Scientist: The target is a site-specific integrase from Chitinibacteraceae, possibly just one domain of it: MNRDLTEDELRRLFKCLKNHRADPLARRDLAVYQFLNETGLRINEFAQTTKGDARQWIQNARLFIAASRRKGVRTQAGRIERRDHSYLLNQTASNALRELLTLNEQQMRSQGDLWDDDCPLVVAKTGAALSVRSYQARLQGWANQAGLPAGISPHCFRHTVAQRTRRQTVASDPFLQVAYKLGQSARASAMLYSKPSRQELEAEAERLEGHRGGRTPKREFLRGMHA

The starting nanobody, numbered sequentially along its chain, is: QVQLVESGGGSAQPGGSLRLSCAVSGSIFSLRILGWFRQAPGKQRELVARISKRRDKTNYADSVKGRFTISRDNGWNTVYLQSNSLKPEDSAVYYCNVLAKTSGSPLYEAYWGQGTQVTVSS

Predicted starting complex, target first:
Amino acid sequence: MNRDLTEDELRRLFKCLKNHRADPLARRDLAVYQFLNETGLRINEFAQTTKGDARQWIQNARLFIAASRRKGVRTQAGRIERRDHSYLLNQTASNALRELLTLNEQQMRSQGDLWDDDCPLVVAKTGAALSVRSYQARLQGWANQAGLPAGISPHCFRHTVAQRTRRQTVASDPFLQVAYKLGQSARASAMLYSKPSRQELEAEAERLEGHRGGRTPKREFLRGMHA
Amino acid sequence: QVQLVESGGGSAQPGGSLRLSCAVSGSIFSLRILGWFRQAPGKQRELVARISKRRDKTNYADSVKGRFTISRDNGWNTVYLQSNSLKPEDSAVYYCNVLAKTSGSPLYEAYWGQGTQVTVSS
Repeated sequence: MNRDLTEDELRRLFKCLKNHRADPLARRDLAVYQFLNETGLRINEFAQTTKGDARQWIQNARLFIAASRRKGVRTQAGRIERRDHSYLLNQTASNALRELLTLNEQQMRSQGDLWDDDCPLVVAKTGAALSVRSYQARLQGWANQAGLPAGISPHCFRHTVAQRTRRQTVASDPFLQVAYKLGQSARASAMLYSKPSRQELEAEAERLEGHRGGRTPKREFLRGMHA
Repeated sequence: QVQLVESGGGSAQPGGSLRLSCAVSGSIFSLRILGWFRQAPGKQRELVARISKRRDKTNYADSVKGRFTISRDNGWNTVYLQSNSLKPEDSAVYYCNVLAKTSGSPLYEAYWGQGTQVTVSS
């Protein structure tokens, strides 16, 4: 499902994971979700991230994903082109990467085979990169445990980052700013995020109906619908 | 492209032994880990033993330590699991596993055999 997460949903998810911090997999998943919540990376791009990538991104305070590892965009001529993605890495995202590096080293040391730069940042029990399907299944499990609605997926973090950026930027073109942060075209960002959220639409509806003759109080409206 | 062929599974009595073998073939650019996993009905697949090429270092699940021995040939084309002092709880499908790169791949990937049944009866 392609929707953003509310601040309350994020708080509940992260609290649930923090309550299970004795479990190294919960610590790992928390760090993954913290990173996705700051960066909005697609899960398939994150899954290909190595320890070397993470170290370089931390050192440079900037993430970088080469064009060859990215989903293509349609050009004016109708061709599919791929472009590098680069963006600033804030302290929260950098700290999440540091935690993931620490957990990776603990896991690989206990398994008797320490890797360097070409090791996936997040590994399955085999040492291979954790699969996109595994990320999806684990997030769904944590969301259920946190009491969130069905249909939560890693892509929800990307929508959350997009909407957060659109609402918080002071730039003259918010959708260009979203496109810059997510490494997507300004046209795609405008098409996906130009529409207000359902919550924004309902808030405006409440303002408009109050202007014309007073809105029905929320409790009274709900009683009338269910009586 | 990468092929894993297990052999040596079957039935054993408690306290008995089995030797599992896995032949690894195909277009392998770089190999890192050979290992054995197992899966009993209703349980998740679990590590049994692994051997890392870089350090020639072994690692065992606590449940098999001291009873099972993983080894490999000099060419790293075959991995073995000598399974001694077998218990009914060792009954499972045993899977050979390789962590390797094929030519041109940026990351190591896991490759699996079809599995071989080990049954330890009382």

Colleague: Every structure and binding change here is a computed prediction, and none is confirmed by measurement.

Scientist: How does swapping the binder's leucine 34 to methionine and serine 52 to isoleucine change affinity?

Colleague: It is predicted to rise, so both swaps enter the working design. In CDR2, Ser52 hydrogen-bonds to the target's Asp113 and rests against it. Ile52 keeps only the packing, and the binder's Arg50 also loses its hydrogen bond to target Gln111. Position 34 has no lasting target contact either way. The larger isoleucine may fit more snugly, but the contacts don't readily explain the gain.

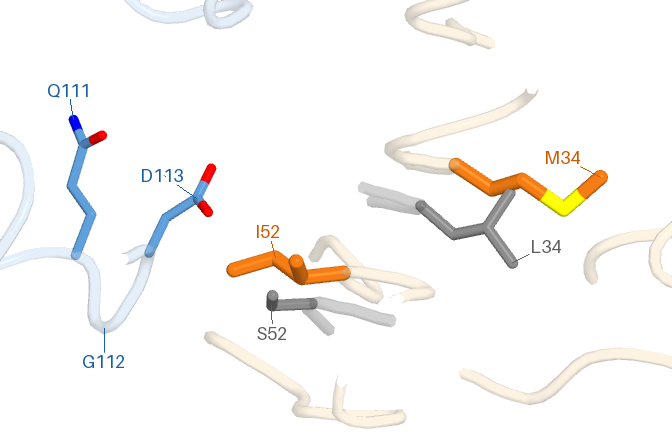
Serine 52 to isoleucine and leucine 34 to methionine, with old side chains gray, new ones orange, and target Gln111, Gly112 and Asp113 blue. These views use one predicted model apiece and draw its polar contacts as dashes; the text goes by what most predictions agree on, which may be fewer bonds.

Scientist: Would a variant with phenylalanine 29 to tyrosine and proline 106 to arginine outcompete the working design?

Colleague: Yes, by a wide predicted margin, and both swaps are kept. Pro106 in CDR3 has no stable partner, whereas Arg106 forms a salt bridge with target Asp53 and a hydrogen bond to the backbone of target Gln48. It also lies against the target's Arg69, despite their like charges. Neither residue at position 29 engages the target consistently, so arginine's reach and charge are the likelier explanation.

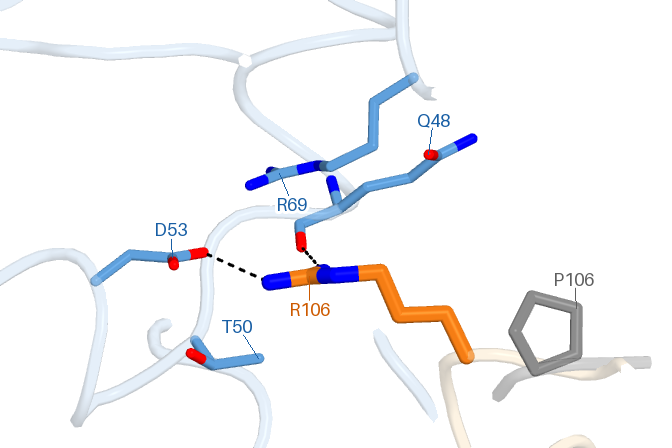
Proline 106 to arginine, with target Gln48, Asp53 and Arg69.

Scientist: Tell me whether arginine 50 to glutamate with arginine 54 to isoleucine raises, lowers or preserves binding.

Colleague: It lowers predicted binding sharply, so the working design stands. The binder's Arg50 and Arg54 hydrogen-bond to the target backbone at Lys125 and Leu114, respectively. Glu50 finds no partner and Ile54 only grazes target Asp113. Neither new side chain can donate a hydrogen bond to a backbone carbonyl, and a new bond from binder Arg55 to the backbone of target Gly112 apparently cannot compensate.

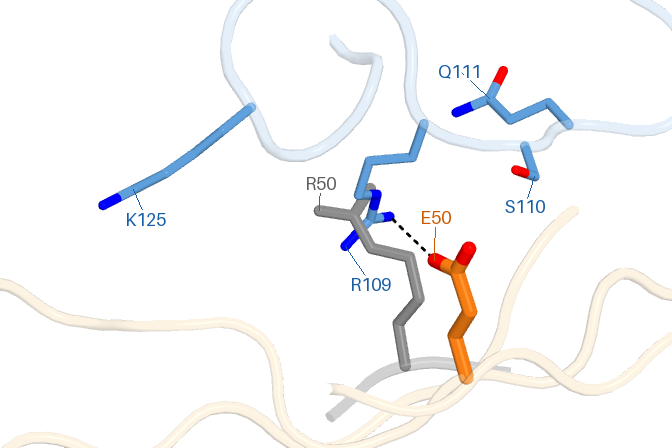
Arginine 50 to glutamate, with target Gln111 and Lys125.

Scientist: Would isoleucine 33 to glutamine with serine 105 to glutamine count as an affinity-maturing step?

Colleague: Yes, modelled affinity improves, and both carry forward. Ile33 in CDR1 merely brushes target Asp113 and Thr126, while Gln33 hydrogen-bonds to that threonine's backbone. The binder's Lys57 also settles against target Gly112. Position 105 makes no persistent contact before or after, so the gain plausibly comes from placing an amide beside a polar backbone group.

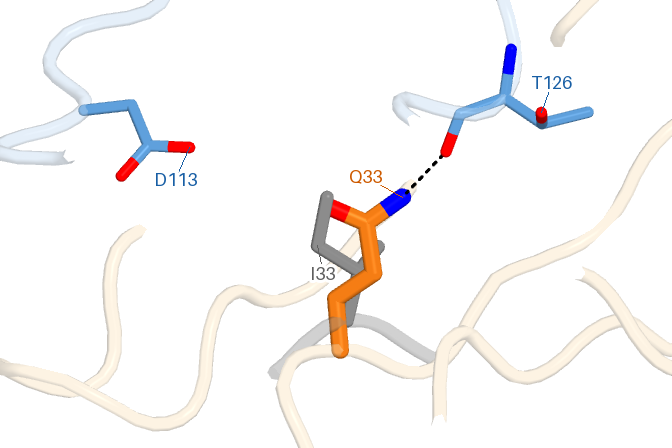
Isoleucine 33 to glutamine, with target Asp113 and Thr126.

Scientist: Are arginine 32 to lysine and arginine 106 to proline likely to hurt or help the interaction?

Colleague: They are expected to hurt it badly, and neither is kept. The binder's Arg32 forms a salt bridge with target Asp113 and leans on target Trp115. Lys32 holds neither contact, despite its positive charge. Pro106 gives up the arginine's network for a faint touch on target Gln48, and binder Lys57 leaves target Gly112. Two salt bridges vanish together, so their costs can't be separated.

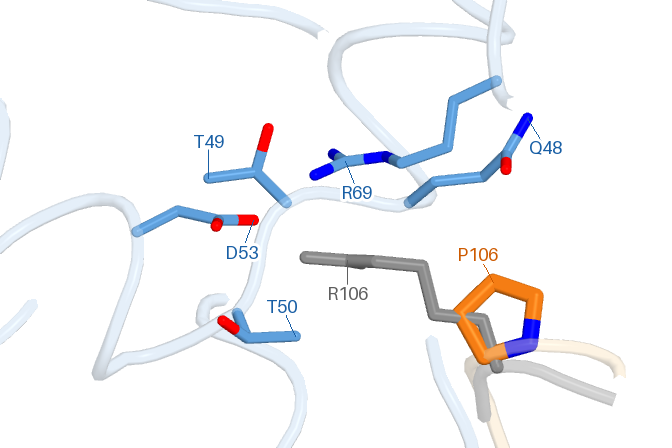
Arginine 106 to proline, with target Gln48, Asp53 and Arg69.

Scientist: What do arginine 32 to proline and arginine 106 to methionine do to affinity?

Colleague: They greatly reduce predicted affinity and are dropped. The variant can't be placed reliably on the target, so its contacts are unknown. Both replacements are uncharged, which presumably leaves target Asp113 and Asp53 without their salt bridges. Proline may also distort CDR1.

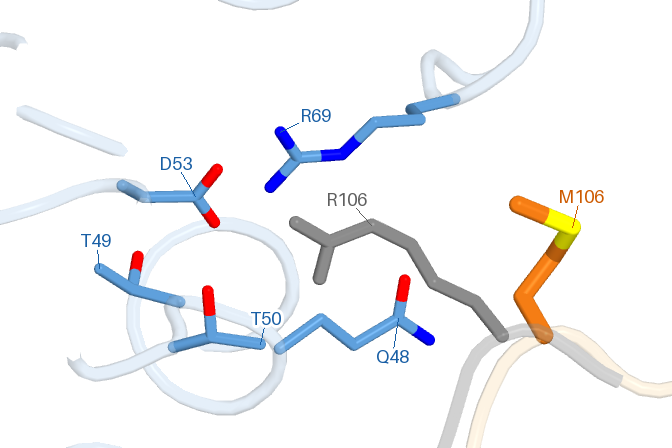
Arginine 106 to methionine, overlaid on the working design's pose, with target Gln48, Asp53 and Arg69.

Scientist: How does arginine 106 to proline with tyrosine 108 to tryptophan change affinity?

Colleague: Computed affinity falls steeply, so the working design is unchanged. The binder's Trp108 sits against target Trp115, as Tyr108 does, and gains no new partner. Pro106 only skims target Asp118, with the links to target Asp53, Gln48 and Arg69 gone. That loss is the likelier cause.

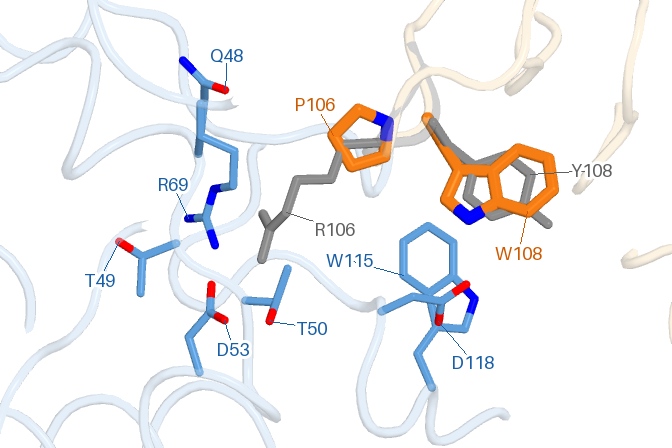
Arginine 106 to proline and tyrosine 108 to tryptophan, with target Gln48, Asp53, Arg69, Trp115 and Asp118.

Scientist: Would a variant with leucine 107 to threonine and alanine 110 to leucine outcompete the working design?

Colleague: No, it is predicted to lose heavily and is set aside. The binder shifts on the target. Its position 107 moves from target Gln48 to Cys119 and Pro120, while position 110 trades target Thr126 for packing and a backbone-to-backbone hydrogen bond with Gly127.

The binder's Arg32 leaves target Asp113 and Trp115 for salt bridges with Asp116 and Asp118. Its Ile52 picks up target Leu114, and its Gln33 loses the bond to target Thr126. The new contacts seem a poor exchange for the original fit, though either swap could drive the shift.

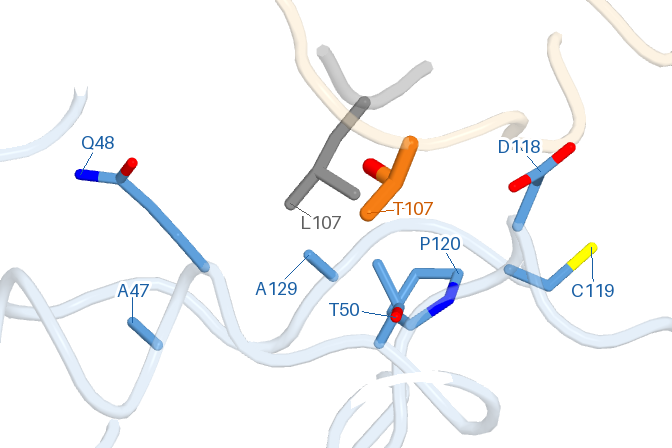
Leucine 107 to threonine, with target Gln48, Cys119 and Pro120.

Scientist: Does arginine 106 to lysine with alanine 110 to isoleucine raise, lower or preserve binding?

Colleague: It lowers modelled binding, so neither swap stays. Lys106 retains the salt bridge to target Asp53 and the contact with Arg69, but misses the target's Gln48 backbone. Ile110 touches target Ala128 as well as Thr126, while binder Tyr108 comes away from target Trp115. Arginine's branched tip may serve two partners better than lysine's single amine, but extra bulk at 110 could also be responsible.

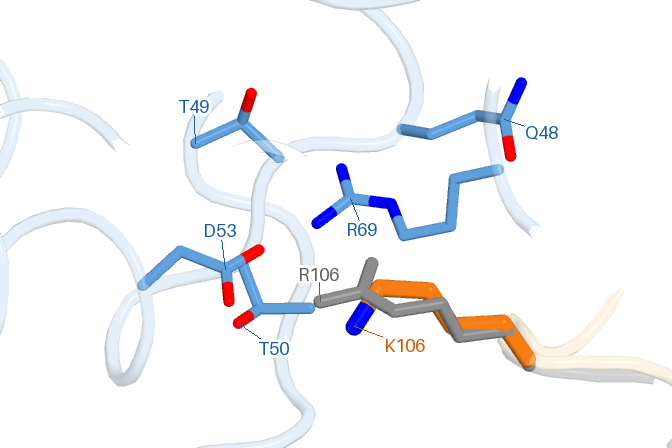
Arginine 106 to lysine, with target Gln48, Asp53 and Arg69.

Scientist: Would arginine 50 to leucine with glutamate 109 to tyrosine be an affinity-maturing step?

Colleague: No, it severely erodes predicted affinity and isn't adopted. Leu50 rests on target Gln111 but cannot make arginine's hydrogen bond to the target's Lys125 backbone. Glu109 hardly reaches target Ala128, whereas Tyr109 packs against Ala129. Nearby, binder Leu107 gains target Pro120 and Ala129, and binder Tyr108 forms a backbone hydrogen bond with that alanine. However, the binder's Ile52 and Arg55 lose target Asp113 and Leu114. CDR3 appears to gain contacts at CDR2's expense.

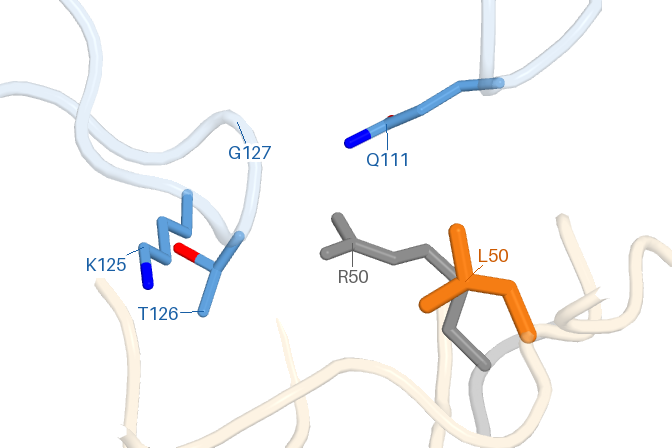
Arginine 50 to leucine, with target Gln111 and Lys125.

Scientist: Are isoleucine 52 to glutamate and arginine 106 to aspartate likely to hurt or help the interaction?

Colleague: They hurt it greatly in the prediction, so both are discarded. No dependable binding arrangement emerges. In the working design, Ile52 touches target Asp113 and Arg106 pairs with target Asp53. Each swap would therefore put a negative charge beside another, making repulsion a reasonable inference.

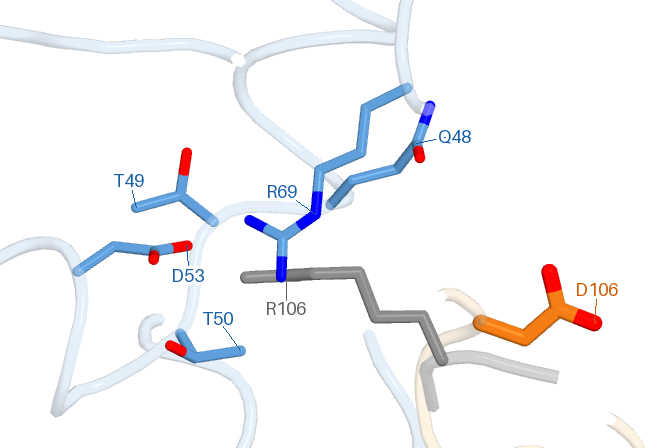
Arginine 106 to aspartate, with target Gln48, Asp53 and Arg69.

Scientist: What do leucine 99 to aspartate and leucine 107 to glutamine do to affinity?

Colleague: They reduce expected affinity drastically, and the working design keeps its leucines. Its Leu99 nestles against target Trp115, Gly127 and Ala128, and its Leu107 against target Gln48. The variant's placement is too uncertain to read contacts from. Burying aspartate in that largely nonpolar patch would probably be costly, and glutamine may add to the loss.

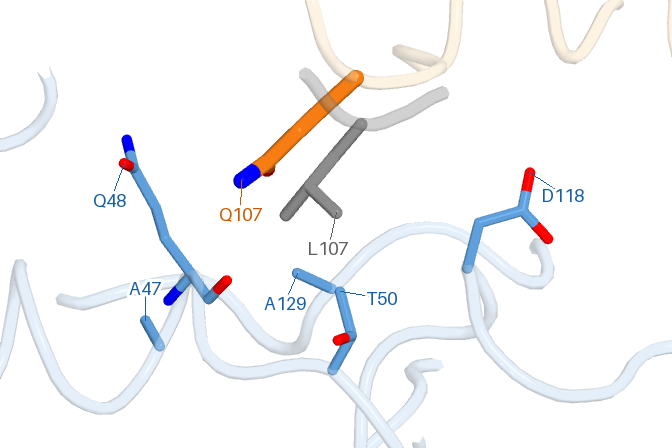
Leucine 107 to glutamine, overlaid on the working design's pose, with target Ala47, Gln48 and Ala129.

Scientist: How does arginine 50 to tryptophan with asparagine 59 to arginine change affinity?

Colleague: Predicted affinity drops, so this step isn't carried forward. The binder's Arg50 and Asn59 hydrogen-bond to the target backbone at Lys125 and Gln111, respectively. Both replacements simply press against Gln111, and binder Lys57 loses target Gly112. Bulk seems not to substitute for those bonds.

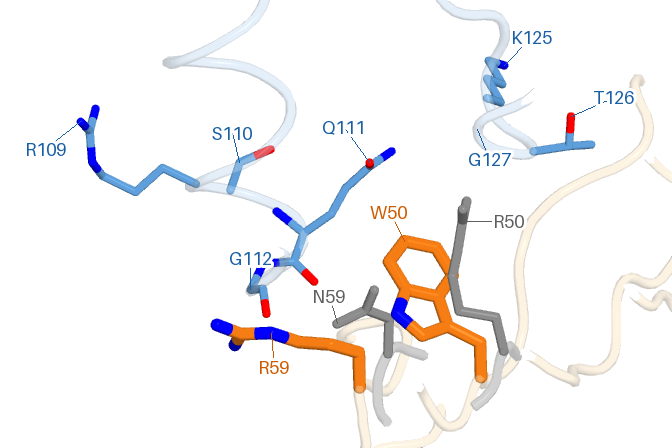
Arginine 50 to tryptophan and asparagine 59 to arginine, with target Gln111, Gly112 and Lys125.

Scientist: Would a variant with arginine 32 to methionine and leucine 107 to glycine outcompete the working design?

Colleague: No, it is predicted to fall far behind and isn't kept. There is no trustworthy model of its interface. Methionine cannot reproduce Arg32's salt bridge to target Asp113, and glycine has no side chain to lay against target Gln48, so both may contribute.

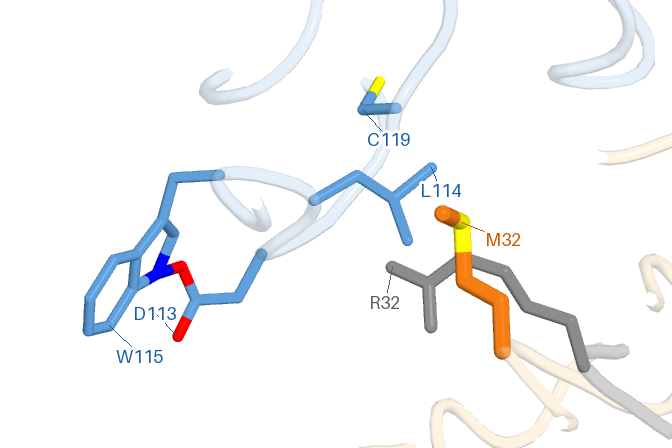
Arginine 32 to methionine, with target Asp113 and Trp115.

Scientist: Which design comes out best overall?

Colleague: The working design from the fourth step, predicted to bind far better than the start, with a confidently modelled interface. It carries Tyr29, Gln33, Met34, Ile52, Gln105 and Arg106.

Its sequence is: QVQLVESGGGSAQPGGSLRLSCAVSGSIYSLRQMGWFRQAPGKQRELVARIIKRRDKTNYADSVKGRFTISRDNGWNTVYLQSNSLKPEDSAVYYCNVLAKTSGQRLYEAYWGQGTQVTVSS

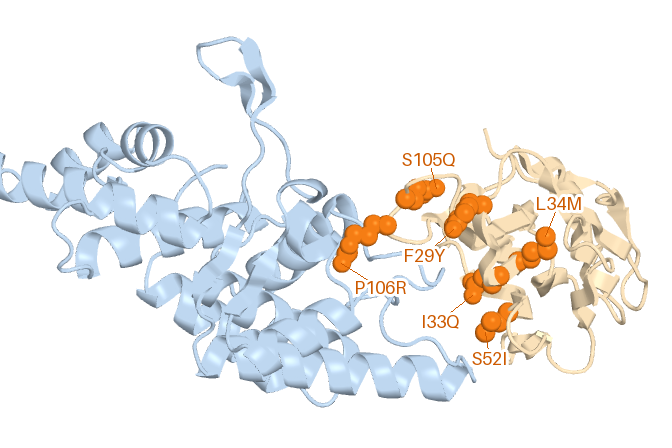
The whole final complex, with the target pale blue, the binder pale orange and side chains that differ from the start as orange spheres.

Scientist: What does this target want from a binder?

Colleague: The swaps all come in pairs, so individual roles are inferred. The predictions favor arginines at binder positions 32 and 106, facing target Asp113 and Asp53. They also favor side chains that hydrogen-bond to the target backbone: Gln33 to target Thr126, Arg50 to target Lys125 and Asn59 to target Gln111.

Around these, they favor nonpolar or aromatic packing, with Leu99 and Tyr108 on target Trp115, Leu107 on target Gln48, Ile52 on target Asp113, and Phe37, Trp112 and a small Ala110 around target Thr126.

They disfavor replacing the arginines at binder positions 32, 50 or 106, putting acids at 50, 52, 99 or 106, making 107 small or polar, and enlarging 110. Extra contacts are not expected to help when they displace this central network.